# Antibody variants against a Rothia DUF6318 domain-containing protein

The target is a DUF6318 domain-containing protein from Rothia: MSPAVSTSSSSSASSEPAKSYKGEAKLEKYETSAGTYEPGTSEHPPRNVPKPIKPANMNENSVAGLYSTIAFYAASFQYFVTTGDRQYLDQVKTDEEEDLSDYDEMAQYIAGGVAWFENPKIVITLTTDQPTKSGSSYTWPSTVVLITVKMFITHKARRFLCLLQG

The starting antibody Fv, numbered sequentially along each chain, is: VH: QVQLKESGPGLVAPSQSLSITCTVSGFSLSKSFYNWIRQPPGKGLEWLGMIWRDGSTGYNSALKSRLSITKDNSKSQVFLKMNSLQTDDTARYYCARTNNFFFLFFFFQYWGQGTLVTVSA VL: DIQMTQTTSSLSASLGDRVTISCRASHDIDNRINWYQQKPDGTLKLLIYYVVLLKSGVPSRFSGSGSGTDYSLTISNLEQEDVATYFCQQGYNGILTFGGGTKLEIK

Here is the predicted structure of the unmutated complex.
Amino acid sequence: MSPAVSTSSSSSASSEPAKSYKGEAKLEKYETSAGTYEPGTSEHPPRNVPKPIKPANMNENSVAGLYSTIAFYAASFQYFVTTGDRQYLDQVKTDEEEDLSDYDEMAQYIAGGVAWFENPKIVITLTTDQPTKSGSSYTWPSTVVLITVKMFITHKARRFLCLLQG
Amino acid sequence: QVQLKESGPGLVAPSQSLSITCTVSGFSLSKSFYNWIRQPPGKGLEWLGMIWRDGSTGYNSALKSRLSITKDNSKSQVFLKMNSLQTDDTARYYCARTNNFFFLFFFFQYWGQGTLVTVSA
Amino acid sequence: DIQMTQTTSSLSASLGDRVTISCRASHDIDNRINWYQQKPDGTLKLLIYYVVLLKSGVPSRFSGSGSGTDYSLTISNLEQEDVATYFCQQGYNGILTFGGGTKLEIK
């Protein structure tokens, strides 16, 4: 391994293009010790849903940190849609409050086993190689897509509705 | 508390244009989808169109050539414009907020009280 | 466009009755159906979404059922406050349409 000279430069960039992050923002690590993931069926909701692990660099003020934040957000939102549990989604800081009230009632039905998706996937696609920096903030053009094949309703909807009367 | 309130002209002459404003409180306009629905007297509900978070619009195909939906996020207002009014455009006009389930299924969770528009010579 | 048909335009029932309001879609709407109540003063509210899911604050005597093209709203133990017109609505593929409505009256 050569100790090639590390050159500090006050110029705006090296002679090489900056790293491209274009494409789907993917989280690297999940906790899966509960068992093998099972998609939902007409008989049961998804089981052993992988739990997103917060990247170490998520709080860094860098493009890589921002990418990790977006990836964790996508995975946490997917966990929320899959399980009704927002614990990971609540760990993501944004410049503005997200209004999740539209989702909260549905999330209660999902967490209660009244309704569920077969195998939902949240895909956030970065449409540029790099974000644009303006002052102390970043802007990264992106698309957000929920991909699902089917949503199921419990066979016992009438009995469960009585349990939700509270 | 999310509240939506329509205000409009009440009485409009045929061939003129209709302008109705929906004022939204208790929720950020930029984070949701807003719709216009009308109901002629004694008849059912007709969806007119939707404006998305990014300002994109979709319209009922039967009325598309006469409709324009816009918004002003800073004023928390959604606007409906309808051109070339006829007497059968007499209706109660409602604004309504659509849920944010990524277009998986649409329902109208919050409704304004509606404003009556009468088209008469 | 998807047409929503409520063949019963009005019905009359007694307090305590169980009533069922039907709605048929011209195409399979994959359970993307919602039900609304319109009070006589014109006030509209969501009752049920996605066939069976009860909106918070709506009494449990309201229930929904169906699949494919055929859906129903059921009101058990009818009360005076249930006097209203009931609309089904499909939310499939961006084009949103309503049934013609069913007006419920108490004898």

All structures and binding outcomes here are computed predictions, not measurements.

## Step 1. Light Y50→W

With light Y50→W in CDR-L2, predicted binding comes out far stronger than for the starting sequence. Tyrosine contacts target M151 and I153, whereas tryptophan lies against M106, I110, A115, W116, F117 and M151, and its hydrogen bond moves from the M151 backbone to that of F152. The larger ring probably fills a hydrophobic hollow between helix and strands. This variant becomes the parent sequence.

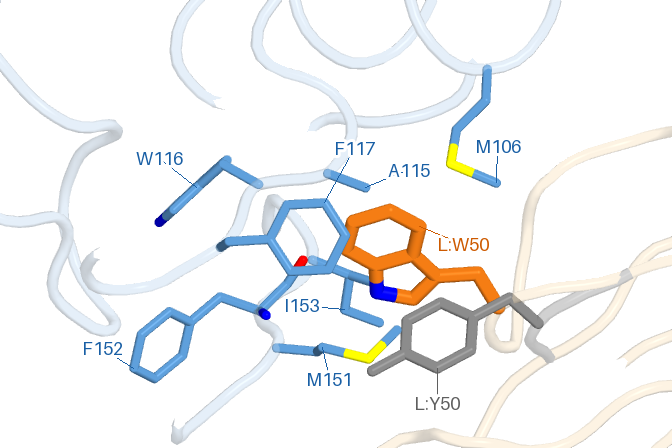
Light Y50→W beside target M106, W116, F117 and M151, with the old side chain gray, the new one orange and target residues blue. Throughout, dashed lines are the polar contacts of just the one model drawn; some don't hold up in repeat predictions, and the text doesn't count them.

## Step 2. Heavy F101→L and F102→L

According to the model, heavy F101→L and F102→L in CDR-H3 likely leave binding about unchanged. Position 101 gives up target V81, M106, F117 and L146 but keeps Y103 and gains F77, while L102 covers F117 and L146. Aliphatic side chains apparently suffice on this nonpolar surface. The parent sequence stays.

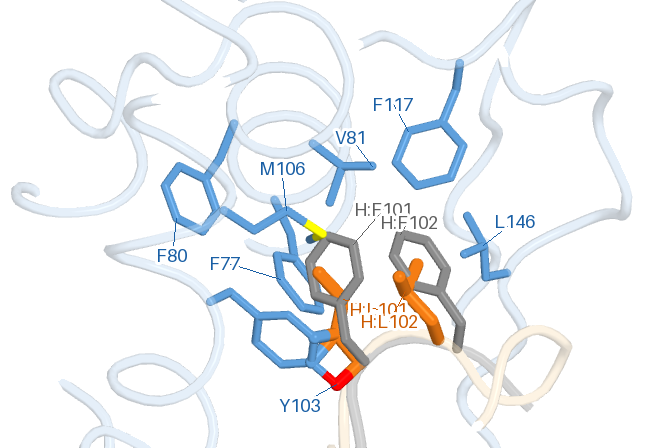
Heavy F101→L and F102→L near target F77, Y103, F117 and L146.

## Step 3. Heavy S32→H, N99→I, F101→L and L104→N

The variant with heavy S32→H, N99→I, F101→L and L104→N is predicted to bind more strongly than the parent sequence. In CDR-H1, H32 hydrogen-bonds to target D99, where serine only grazed D102. In CDR-H3, previously unengaged position 99 now rests against target D102 and Y103, L101 keeps only its backbone bond to Y103, and position 104 remains peripheral. No single change can be credited, and all four are carried forward.

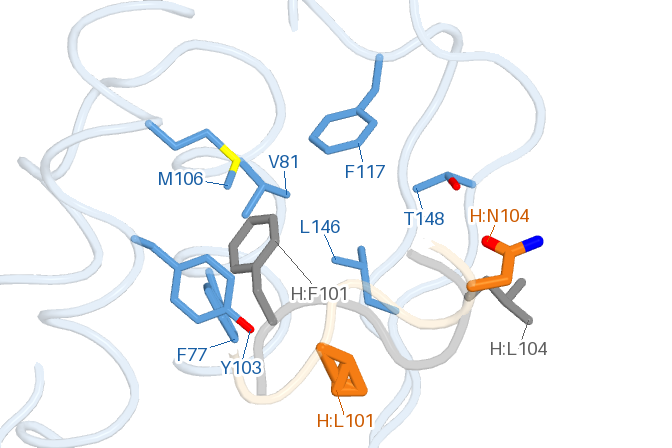
Heavy F101→L and L104→N near target Y103, L146 and T148.

## Step 4. Light L54→P

With light L54→P in CDR-L2, modelled binding is weaker. Proline preserves the backbone bond to target Y109 and adds contact with Y109 and L161, so local contacts do not explain the decline. Farther away, heavy R53 loses target E96 and heavy L101 its bond to Y103. Leucine is retained.

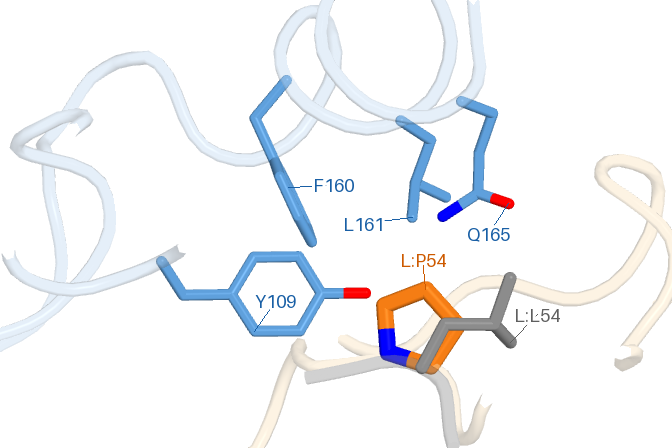
Light L54→P near target Y109 and L161.

## Step 5. Heavy R53→F and N100→V, light R32→L and S56→I

The model suggests that heavy R53→F and N100→V with light R32→L and S56→I greatly diminish binding. Heavy R53's salt bridges to target E96 and D99 disappear, as do the hydrogen bonds from heavy N100 to D99 and light R32 to the V149 backbone. Light I56 keeps its backbone bond to E105, but the antibody settles differently. Removing so much polar chemistry plausibly matters, and the set is discarded.

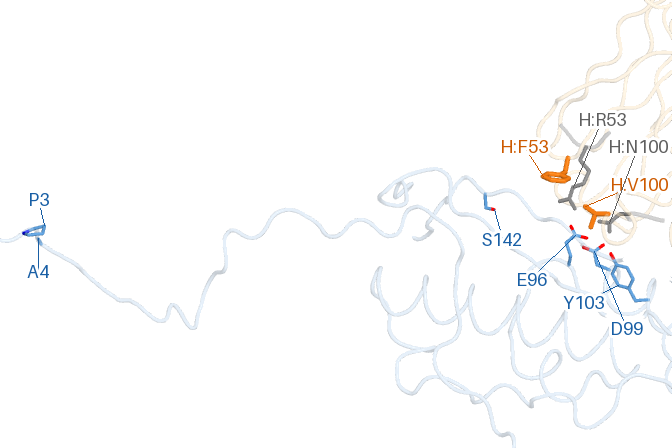
Heavy N100→V and R53→F near target E96, D99 and Y103.

## Step 6. Heavy S28→R

The heavy S28→R variant is expected to bind about as strongly as the parent sequence. This CDR-H1 arginine replaces a backbone bond to target E98 with salt bridges to D95 and E98. Such pairs may gain little when exposed to water, and the change is not kept.

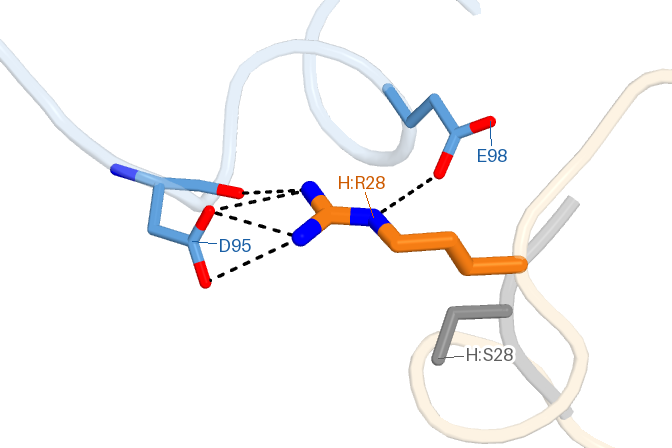
Heavy S28→R near target D95 and E98.

## Step 7. Heavy K31→R, H32→R, R53→V and N100→L

With heavy K31→R, H32→R, R53→V and N100→L, computed binding is about equal to that of the parent sequence, which stays. R31 maintains the salt bridge to target E96, and R32 bonds to the D99 backbone. V53 forfeits CDR-H2's salt bridges, while L100 trades D99 for Y103 and M106. Heavy R53 and N100 thus seem replaceable in this context, hinting that the light changes mattered in step 5.

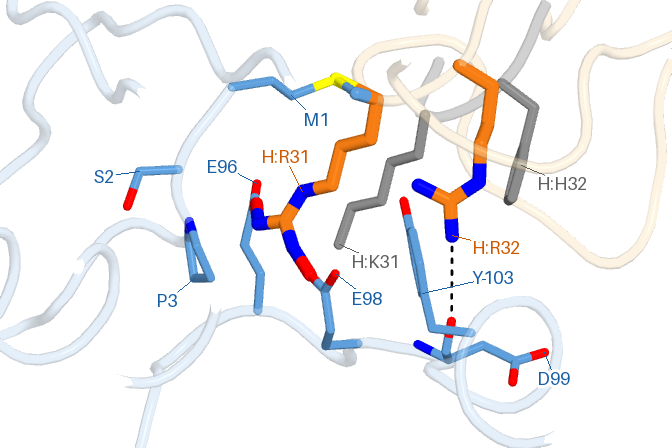
Heavy K31→R and H32→R near target E96, E98 and D99.

## Step 8. Light D30→V

In the model, light D30→V in CDR-L1 sharply diminishes binding. Aspartate lies against target K150 and hydrogen-bonds to the M151 backbone; valine touches only V149. The antibody is displaced, and heavy F105 loses M151. A polar side chain probably anchors this strand, so D30 stays.

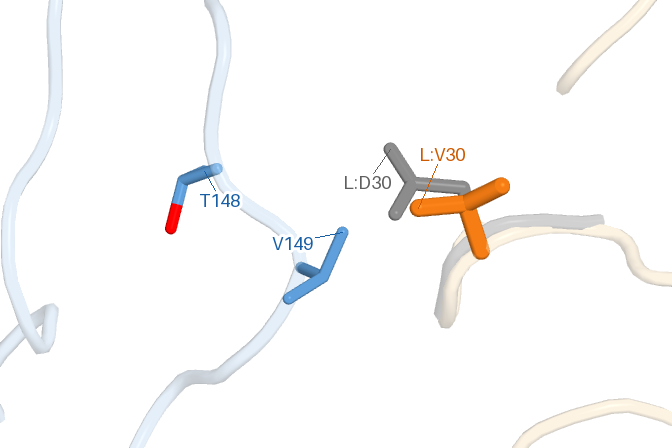
Light D30→V near target T148 and V149, with the old binder overlaid on the new pose.

## Step 9. Heavy F103→M and Q109→S

The variant with heavy F103→M and Q109→S in CDR-H3 is predicted to bind more strongly. Where phenylalanine leaned on target L146, methionine contacts V145 and pairs backbone to backbone with L146. S109 hydrogen-bonds to D102, which glutamine scarcely reached, and the heavy chain's salt bridges rearrange. Either change could be responsible, and both enter the parent sequence.

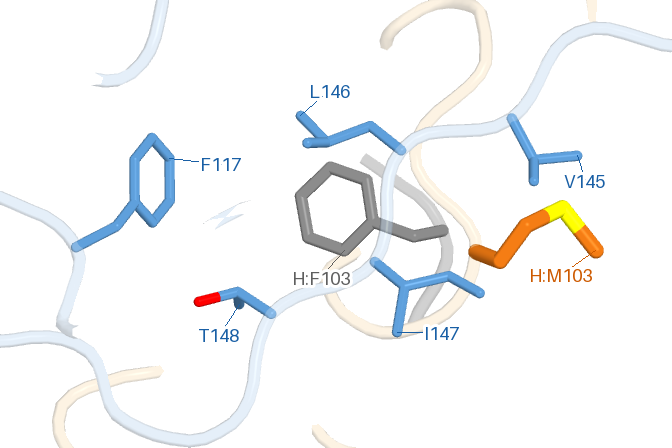
Heavy F103→M near target V145 and L146.

## Step 10. Light R32→I and V52→M

With light R32→I and V52→M, predicted binding falls far below that of the parent sequence. I32 still touches target M151 but loses the hydrogen bond to the V149 backbone, while M52 contacts I153 as valine did. The antibody moves, and heavy M103 unpairs from L146. As in step 5, losing light R32 is suspect, though not isolated. Neither change is kept.

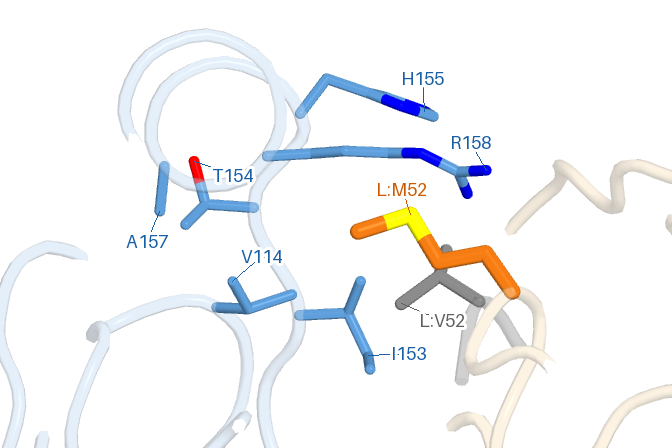
Light V52→M near target V114 and I153.

## Step 11. Heavy L101→H and F102→Y

By the model's estimate, heavy L101→H and F102→Y likely diminish binding. Position 101 loses target F77, V144 and its backbone pairing with L146. Y102 leaves F117 and takes over the V145 and L146 contacts from heavy M103. The more polar rings appear to push CDR-H3 out of register, and the parent sequence stands.

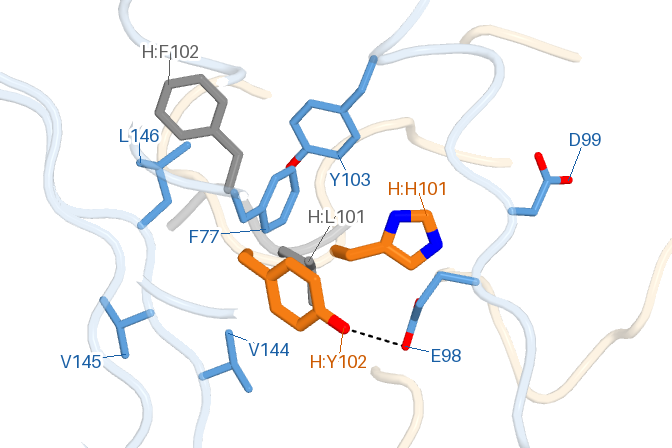
Heavy L101→H and F102→Y near target F77, V144, V145 and L146.

## Step 12. Light W50→Y

The light W50→Y variant is expected to bind far less strongly than the parent sequence. Tyrosine returns to target M151 and I153, abandoning M106, I110 and A115 through F117, and the antibody reorients. This mirrors step 1 and supports a need for the larger ring, which is retained.

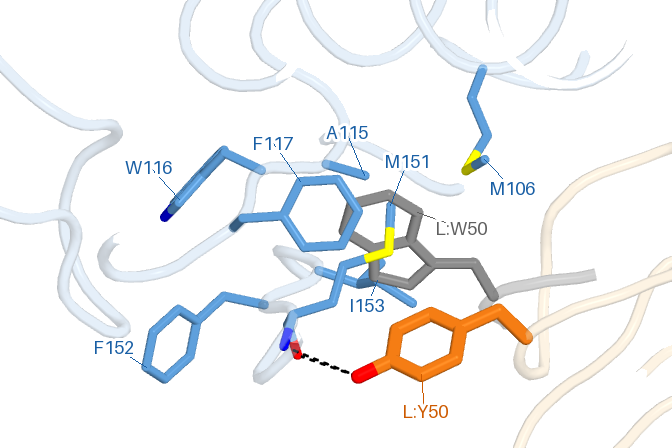
Light W50→Y near target M106, W116, F117 and M151.

## Step 13. Light D30→L and Y49→R

With light D30→L and Y49→R, modelled binding is far weaker. L30 loses target K150 and M151. Framework position 49 exchanges a hydrogen bond to E105 and contact with M106 for salt bridges to D102 and E105, and the binding geometry alters. Given step 8, losing light D30 may alone explain the result. Both changes are dropped.

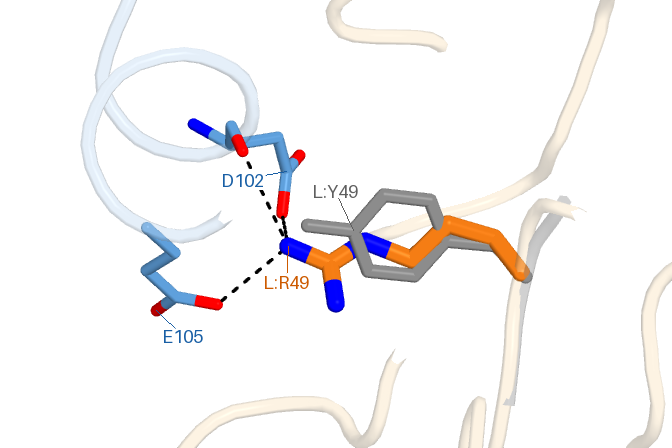
Light Y49→R near target D102 and E105, with the old binder overlaid on the new pose.

## Step 14. Heavy K31→D and N104→R

The model indicates that heavy K31→D and N104→R likely weaken binding. D31 places negative charge beside target E98, where lysine brushed the acidic loop. R104 loses asparagine's contact with I147 and its bond to the T148 backbone. Either repulsion or the lost strand contact could contribute, and the parent sequence stays.

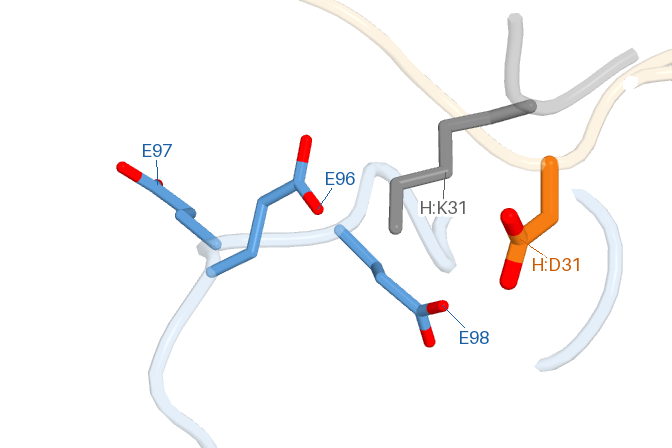
Heavy K31→D near target E96, E97 and E98.

## Step 15. Heavy F107→K and light L54→K

The variant with heavy F107→K and light L54→K is predicted to bind far less strongly. K107 in CDR-H3 leaves target M106 for a salt bridge with D102, while light K54 keeps its backbone bond to Y109. The antibody repositions, and heavy L101 unpairs from L146. Lost hydrophobic cover over M106 is a plausible cause. Neither change is adopted.

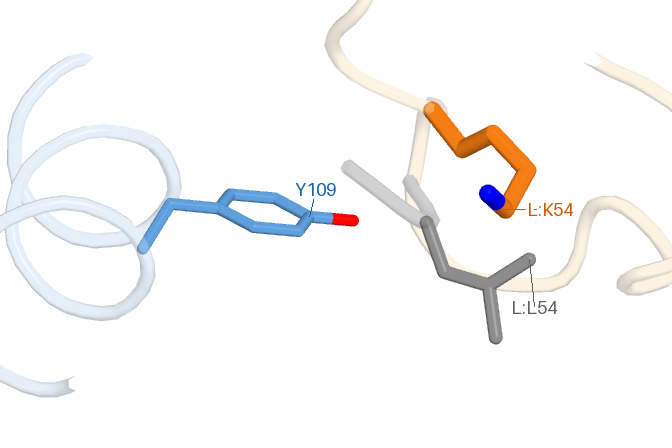
Light L54→K near target Y109.

## What the predictions favor

The best design, from step 9, has a confidently modelled interface and is predicted to bind far more strongly than the start. It carries light Y50→W and heavy S32→H, N99→I, F101→L, F103→M, L104→N and Q109→S: VH: QVQLKESGPGLVAPSQSLSITCTVSGFSLSKHFYNWIRQPPGKGLEWLGMIWRDGSTGYNSALKSRLSITKDNSKSQVFLKMNSLQTDDTARYYCARTINLFMNFFFFSYWGQGTLVTVSA VL: DIQMTQTTSSLSASLGDRVTISCRASHDIDNRINWYQQKPDGTLKLLIYWVVLLKSGVPSRFSGSGSGTDYSLTISNLEQEDVATYFCQQGYNGILTFGGGTKLEIK

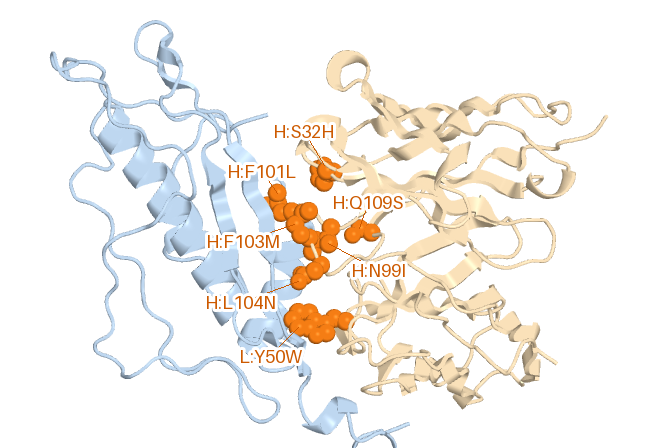
The final complex, with the target pale blue, the binder pale orange and side chains differing from the start as orange spheres.

The predictions most clearly favor tryptophan at light 50, against target M106, I110 and A115 through F117, and aspartate at light 30, beside target K150 and M151. Evidence from combined changes also supports light R32 for bonding to the target's V149 backbone, nonpolar residues at heavy 101 to 103 along target V144 to L146, and heavy F107 over M106. The target's acidic E96 to D102 stretch suits hydrogen-bond donors such as heavy H32 and S109, although extra salt bridges bring no evident gain.

The predictions disfavor tyrosine at light 50, aliphatic residues at light 30 and proline at light 54. More tentatively, they argue against aliphatic residues at light 32, polar or charged replacements for CDR-H3's hydrophobic contacts, and negative charge facing the acidic loop.